Side-chain replacements in a nanobody directed at a ferredoxin subunit

The target is the non-heme iron oxygenase ferredoxin subunit: MAGHRIADFASIAPGTTRPYKLDGVDILLCNVGGEFYAIEDYCTHDGAPLDAGTLNGRCILCPRHGATFDVTTGEALTLPAVMPVPSFPVRREGDELIVEL

The starting nanobody, numbered sequentially and not by an antibody scheme, is: QVQLVETGGGLVQPGGSLRLSCTASGFTFSDSYDNWVRQAPGKGLEWLSGIYTRSGHTYYADSVKGRFTISRDNAKNTLYLQMNSLQPDDTAVYFCAKIVFDYEGGDRKGPEPIWGQGTQVTVSS

Here is the predicted structure of the unmutated complex.
Amino acid sequence: MAGHRIADFASIAPGTTRPYKLDGVDILLCNVGGEFYAIEDYCTHDGAPLDAGTLNGRCILCPRHGATFDVTTGEALTLPAVMPVPSFPVRREGDELIVEL
Amino acid sequence: QVQLVETGGGLVQPGGSLRLSCTASGFTFSDSYDNWVRQAPGKGLEWLSGIYTRSGHTYYADSVKGRFTISRDNAKNTLYLQMNSLQPDDTAVYFCAKIVFDYEGGDRKGPEPIWGQGTQVTVSS
């Protein structure tokens, strides 16, 4: 497990997301009310990228077929998604976020 | 072409145990997210457990936590679900599903999940 540093997270407004590729992994960094969460940028229903979706509170809506996920845990909240999306620990060190893959 | 085959289902008495296996035919050395999902008669799909092979982290639905254990044998390319303390409401068809994180080219969509055909588990006196 390796920590990966993100220094530009302050430009991510609350209620929005930003995709990153960290060590080959597609990560969606989500700002939920000033707290940051990281999930795989992948809808477990059909592989659609979640970064095109809409974040509403802690829920992200996949734009393809309307599946929703809790970005704080990765849980699939509504059909057609059944499997959760992988989630990754995030912590803050000074002016950087550290994402643990 | 990767295909998944579940085995190990059958009839078991309440309180019993079963171990399900899911063997991938084909080549899967990449990081993956491997899952077990079940469908009880007349019900929708219920996610049970997953393992993310990059980190080795395992995940469980609350309904099975403490009773079911997911594991892998990489040498055999096989995913397992050890099911203990089985009860009649565990009766279902059990599926494995695999997501292989292998993005090629510049496409913005990852590969769709691969599903097995399922194995029947019946818990009955």
């Amino acid at each position: 497990m390796a920590g990966h540093r993100i220094a530009d997270f302050a430009s991510i407004a609350p209620g929005t997301t930003r995709p990153y590729k960290l060590d080959g992994v597609d990560i969606l960094l989500c700002n939920v009310g000033g707290e940051f969460y990281a999930i795989e940028d992948y809808c477990t229903h059909d592989g659609a990228p979640l970064d095109a979706g809409t974040l509403n509170g802690r829920c992200i809506l996949c734009p393809r077929h309307g599946a929703t996920f809790d970005v704080t845990t990765g849980e699939a909240l509504t059909l057609p998604a059944v499997m959760p999306v992988p989630s990754f620990p995030v912590r803050r060190e000074g002016d950087e976020l550290i994402v643990e893959l | 072409q990767v295909q998944l085959v579940e085995t190990g289902g059958g009839l078991v008495q309440p309180g019993g145990s079963l171990r399900l296996s899911c063997t991938a035919s084909g080549f899967t050395f990449s990081d993956s997210y491997d899952n077990w999902v079940r469908q009880a008669p007349g019900k929708g799909l219920e996610w049970l457990s997953g393992i993310y092979t990059r980190s080795g982290h395992t995940y469980y639905a609350d309904s099975v936590k403490g009773r079911f254990t997911i594991s892998r044998d990489n040498a055999k390319n096989t995913l397992y679900l050890q099911m203990n303390s089985l009860q009649p409401d565990d009766t279902a068809v059990y599926f494995c599903a695999k997501i292989v994180f292998d993005y090629e080219g510049g496409d913005r969509k990852g590969p769709e999940p691969i599903w097995g055909q399922g194995t029947q588990v019946t818990v009955s006196s």

All structures and outcomes described here are computed predictions, and none has been tested by experiment.

The first step makes the replacement Pro111→Met in CDR3. Introduced into this binder, it is a large predicted setback for binding. The proline's backbone hydrogen-bonds to target Tyr42, whereas methionine only grazes target Gly47. Neighboring contacts change too, and new salt bridges from binder Asp107 and Arg108 to target Lys21 and Glu40 do not compensate. The rigid proline ring may hold the loop in a shape that suits this surface.

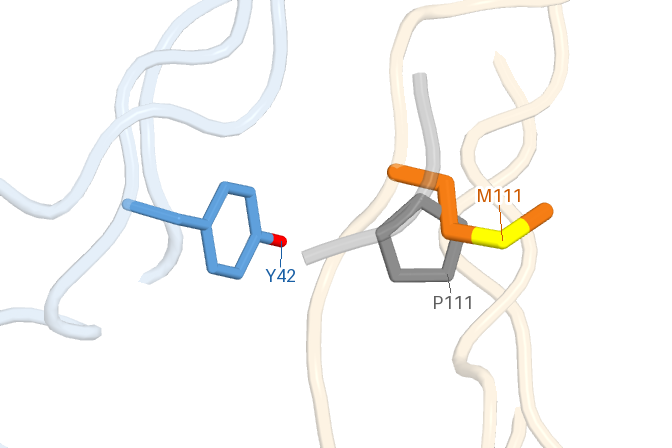
Pro111→Met beside target Tyr42, with the old side chain in gray, the new one in orange and the target in blue. Only one of the repeated predictions is pictured each time, with dashes for its possible hydrogen bonds; the text follows the consensus of the predictions, so the two can differ.

Tyr33→Ile, in CDR1, is predicted to be unfavorable for binding. Tyrosine lies against target Pro84 and Pro86 and hydrogen-bonds to the Pro84 backbone. Isoleucine, shorter and without a hydroxyl, retains only Pro86. The lost hold on Pro84 plausibly matters in this background, despite a new contact between binder Trp115 and target Met83.

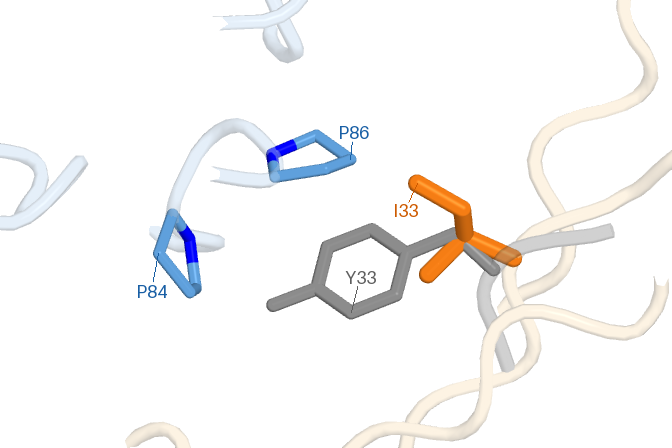
Tyr33→Ile with target Pro84 and Pro86.

With Lys109→Glu and Pro113→Leu together in CDR3, modelled engagement with the target likely fades. Glutamate removes a positive charge from the vicinity of target Arg64 but finds no lasting partner. Leucine keeps the proline's contact with target His45 and loses Met83, while binder Glu112 leaves target Asp46. Any relief of repulsion appears to be outweighed, although the two effects cannot be separated.

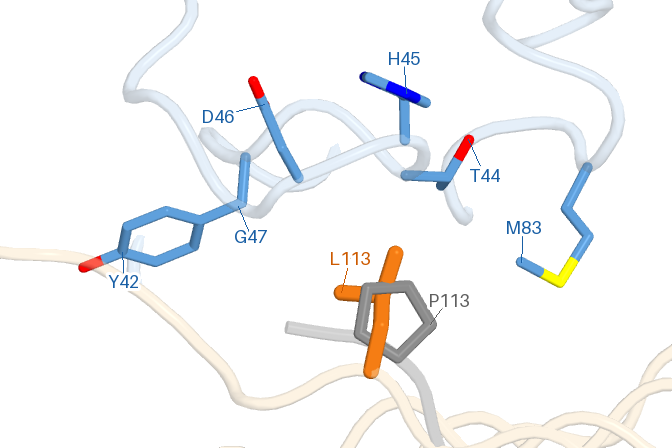
Pro113→Leu near target His45, Asp46 and Met83.

The model suggests that Arg54→Ile, in CDR2, leaves affinity for the target far lower than before. Arginine forms a salt bridge with target Asp23 and rests against Val25. Isoleucine cannot pair with the carboxylate and scarcely reaches the valine, so both charge and length seem useful here.

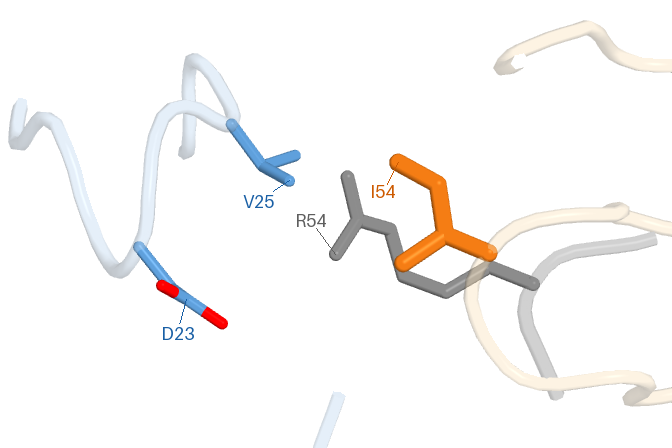
Arg54→Ile with target Asp23 and Val25.

Introduced together into CDR3, Ala97→Leu and Ile99→Gln are a major setback for predicted binding. Leucine meets target Met83 as alanine does. Glutamine exchanges the isoleucine's packing against target Tyr42 and Thr44 for a hydrogen bond to the backbone of Cys43. An amide is costly to strip of water and may be a poor substitute for that packing, though added bulk at position 97 could also contribute.

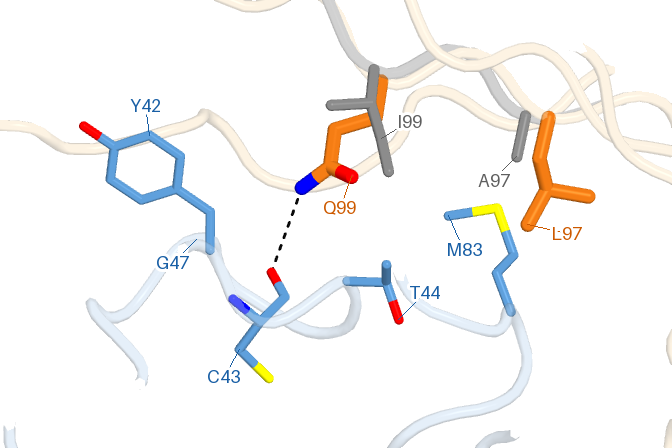
Ala97→Leu and Ile99→Gln among target Tyr42, Cys43, Thr44 and Met83.

The next step pairs Ile99→Tyr with Glu112→Val, and the computed effect on binding is unfavorable. Tyrosine also bonds to the backbone of target Cys43, keeping Thr44 but losing Tyr42. Valine preserves the contact with target Asp46, while binder Pro113 parts from target His45. Both replacements at position 99 thus give up Tyr42, which hints that this packing is worth more than the hydrogen bond, although neither is examined alone.

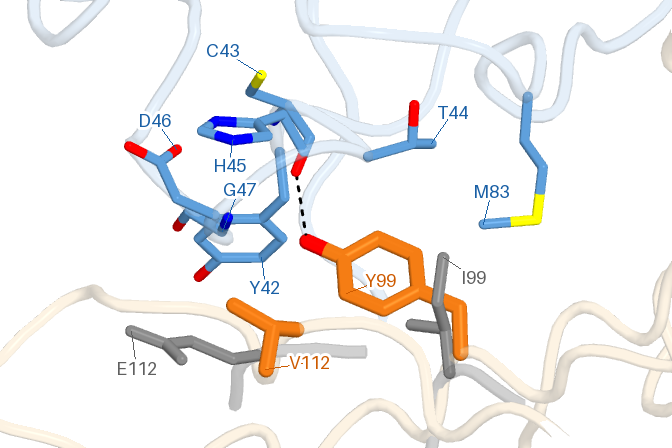
Ile99→Tyr and Glu112→Val with target Tyr42, Cys43, Thr44 and Asp46.

The Pro113→Thr variant's engagement with the target is expected to fade. Where proline sits against target His45 and Met83, the more polar threonine only brushes Thr44 and Met83. Farther away, binder Tyr33 loses its hydrogen bond and framework Val37 leaves target Val82. The nanobody may be seated differently, and a new salt bridge from its Arg108 to target Asp26 does not make up the difference.

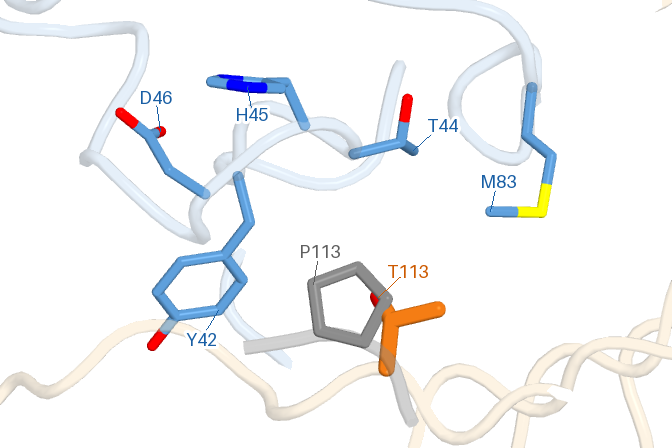
Pro113→Thr near target Thr44, His45 and Met83.

The model suggests that Ala97→Trp with Arg108→Tyr leaves affinity far below that of the parent sequence, which is still the starting nanobody. In the parent, Ala97 contacts target Met83, and Arg108 lies at the edge of target Pro49. The variant cannot be placed reliably on the target, so no contacts explain the result. Crowding by an indole in place of a methyl group is one possibility.

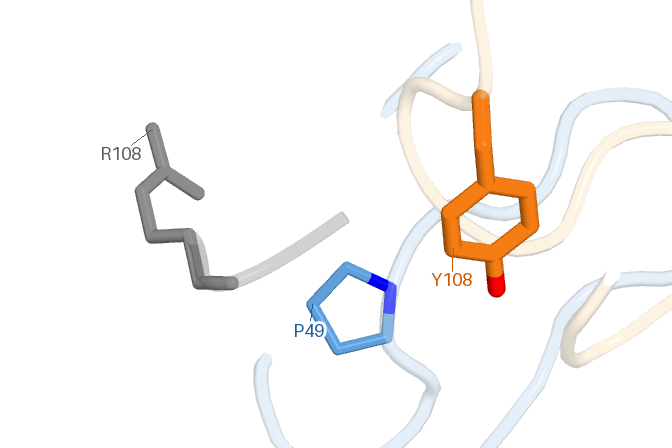
Arg108→Tyr near target Pro49, with the variant superimposed on the parent's pose.

Introduced alone, Pro113→Glu is a severe predicted setback for binding. The model settles on no dependable arrangement, so the fate of the contacts with target His45 and Met83 is unknown. A carboxylate may be ill suited to a site beside the nonpolar methionine and near the target's acidic Asp46.

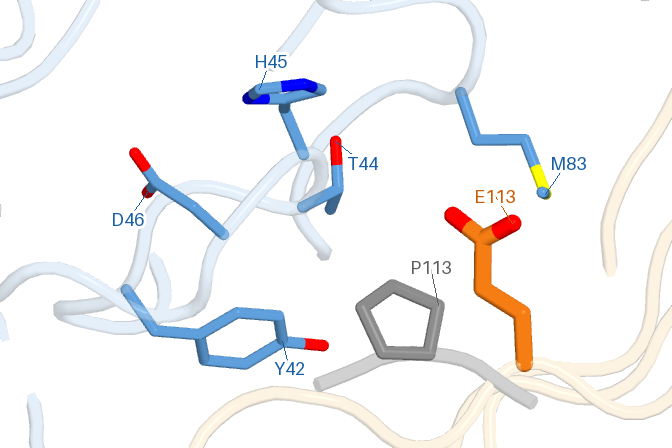
Pro113→Glu with target His45, Asp46 and Met83.

Combining Gly110→Tyr with Pro113→Leu is computed to be unfavorable for binding. The glycine's main-chain hydrogen bond to target Gly47 gives way to tyrosine packing against Gly47 and Pro49. Leucine here retains both target His45 and Met83, but binder Tyr103 and Glu112 lose target Asp26 and Asp46, respectively. With local packing preserved, the cost may lie in the hydrogen bond or in loop shape, and it cannot be assigned to either replacement.

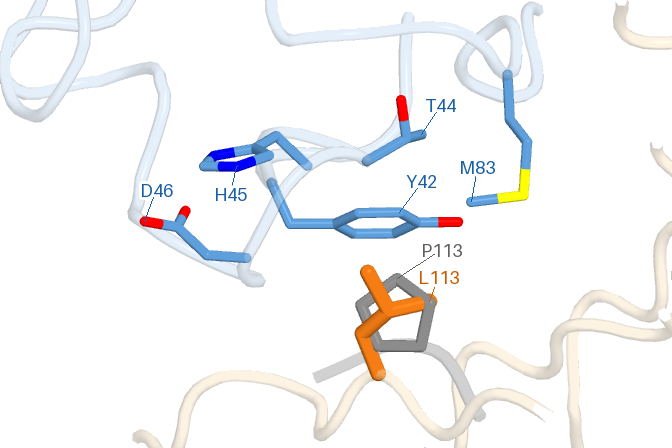
Pro113→Leu beside target His45, Asp46 and Met83.

When Gly110→Tyr is paired instead with Tyr52→Arg in CDR2, modelled engagement likely intensifies, and this variant becomes the parent sequence. Tyr52 hydrogen-bonds to target Glu40 and contacts Pro86 and Phe88. Arginine keeps Pro86 and forms a salt bridge with Glu40, while binder His57 takes over Phe88 and binder Tyr59 reaches Pro86. The new Tyr110 has no persistent contact, but the main-chain bond to target Gly47 passes to binder Pro111. Charge pairing with Glu40 is a plausible source of the gain, though it is not isolated, and the gain comes even as binder Arg54 loses its salt bridge to target Asp23.

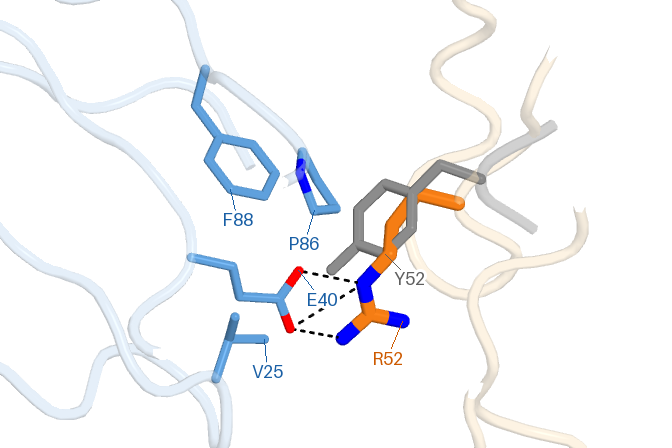
Tyr52→Arg with target Glu40, Pro86 and Phe88.

The model suggests that Tyr33→Ile with Asn35→Met, both in CDR1, leaves affinity much lower than before. In the parent, Tyr33 bonds to the backbone of target Pro84 and touches Pro86, while Asn35 lies against target Met83. The variant yields no trustworthy complex to interpret. Isoleucine alone is unfavorable in the earlier background, and a longer side chain at position 35 may add crowding.

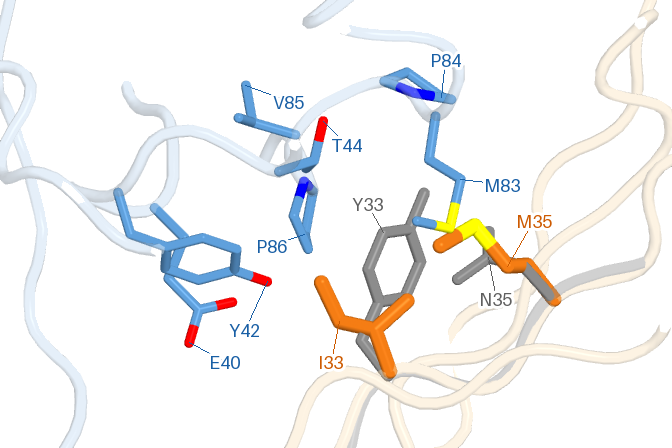
Tyr33→Ile and Asn35→Met near target Met83, Pro84 and Pro86, with the variant superimposed on the parent's pose.

Introduced into CDR2, Ser55→Leu is a predicted improvement for binding and is carried forward. Serine makes only glancing contact with target Leu101, whereas leucine settles against Val25 and Phe88. Binder Arg54 gives up Val25 and recovers its salt bridge with target Asp23. As the only change, this replacement can take the credit, probably because it covers a hydrophobic patch that a small polar residue leaves open.

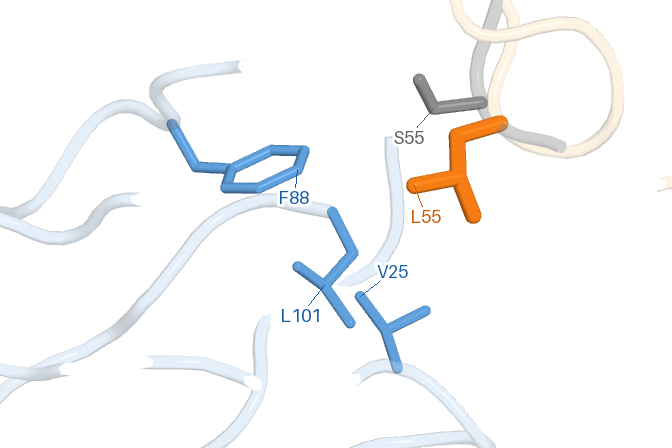
Ser55→Leu among target Val25, Phe88 and Leu101.

Against this new parent sequence, Tyr33→His with Arg54→Gly is predicted to be unfavorable. Histidine stays on target Pro86 without the hydrogen bond to Pro84. Glycine forfeits both the salt bridge and a hydrogen bond to the backbone of target Asp23. Binder Val37 and Ile99 also lose target Val82 and Met83, respectively. The result agrees with a preference for arginine at position 54, although either replacement may contribute.

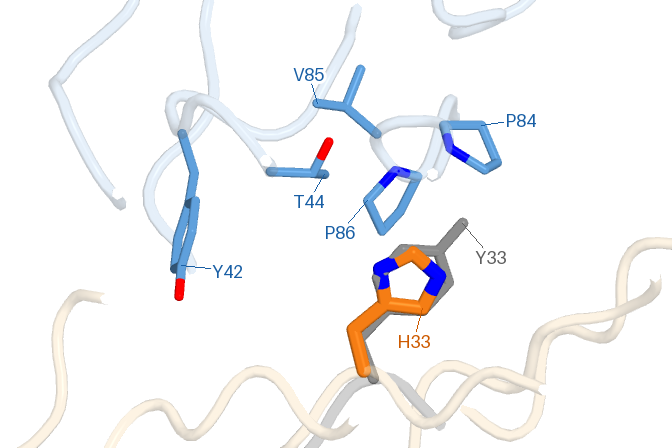
Tyr33→His with target Pro84, Val85 and Pro86.

With Tyr33→Leu and Pro113→Val, engagement with the target is expected to intensify, and both enter the parent sequence. Leucine retains target Pro86 without the bond to Pro84, so that bond is evidently dispensable here. Valine lies against target His45 and Asp46, whereas the parent's proline touches Met83. Binder Val37, Tyr110 and Pro111 gain packing with target Met83, Pro49 and Tyr42, respectively, while binder Tyr59 and Glu112 lose contacts. Given the earlier results at both positions, precise shape and sequence context seem to matter more than hydrophobicity alone, and neither replacement can be credited separately.

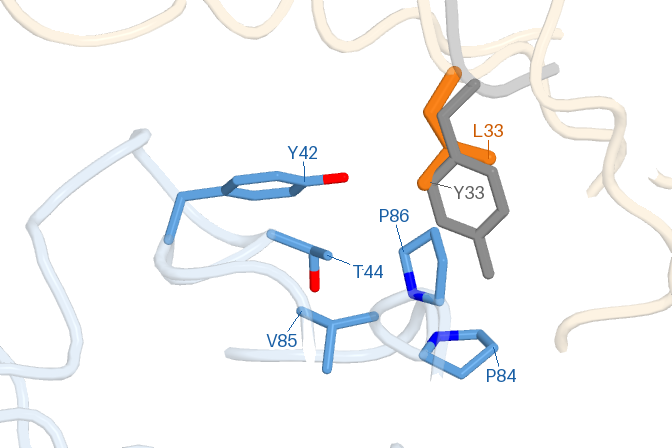
Tyr33→Leu beside target Pro84, Val85 and Pro86.

The model suggests that Pro111→Leu with Val113→Leu leaves affinity far lower than before. Position 111 loses target Tyr42 and Gly47 and gains no stable partner, while position 113 moves from target His45 and Asp46 to Met83. Binder Ile99 also loses target Tyr42. As with methionine at position 111, binder Asp107 and Arg108 turn toward target Lys21 and Val25, which suggests that removing this proline rearranges CDR3.

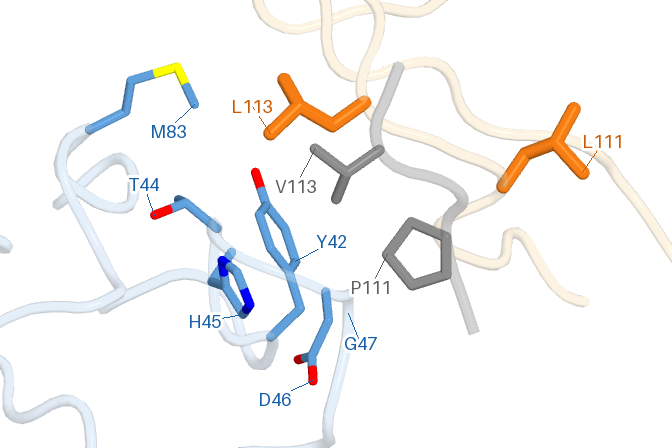
Pro111→Leu and Val113→Leu with target Tyr42, His45, Asp46, Gly47 and Met83.

The best design carries Tyr33→Leu, Tyr52→Arg, Ser55→Leu, Gly110→Tyr and Pro113→Val. Its interface is modelled with confidence, and it is predicted to bind far better than the starting nanobody. Its sequence is: QVQLVETGGGLVQPGGSLRLSCTASGFTFSDSLDNWVRQAPGKGLEWLSGIRTRLGHTYYADSVKGRFTISRDNAKNTLYLQMNSLQPDDTAVYFCAKIVFDYEGGDRKYPEVIWGQGTQVTVSS

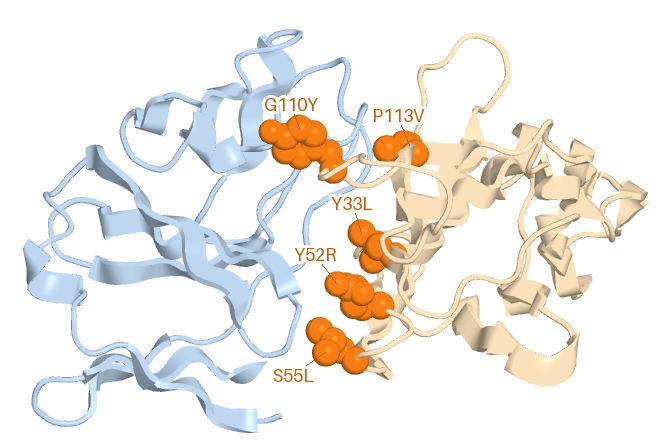
The final complex, with the target in pale blue, the binder in pale orange and the side chains that differ from the start as orange spheres.

Taken together, the predictions favor a largely nonpolar interface with positive charge placed at specific acidic sites. In CDR2, this means arginines at positions 52 and 54 facing target Glu40 and Asp23, and leucine at 55 covering target Val25 and Phe88. Target Val82, Met83 and Pro84 are enclosed by binder Asn35 and Ala97 together with framework Val37, Leu45, Trp47 and Trp115. In CDR3, the predictions favor isoleucine at 99, phenylalanine at 101 and proline at 111 around target Tyr42, with tyrosine at 110 accommodated against target Pro49. A compact valine at 113, beside target His45 and Asp46, is favored in combination with leucine at 33 on target Pro86.

The predictions argue against removing binder Pro111 or Arg54, against isoleucine at 33, and against polar or acidic residues at 113. Less certainly, since the evidence comes from paired replacements, they disfavor bulk at 97, leucine at 113, and trading the packing of binder Ile99 for a hydrogen bond.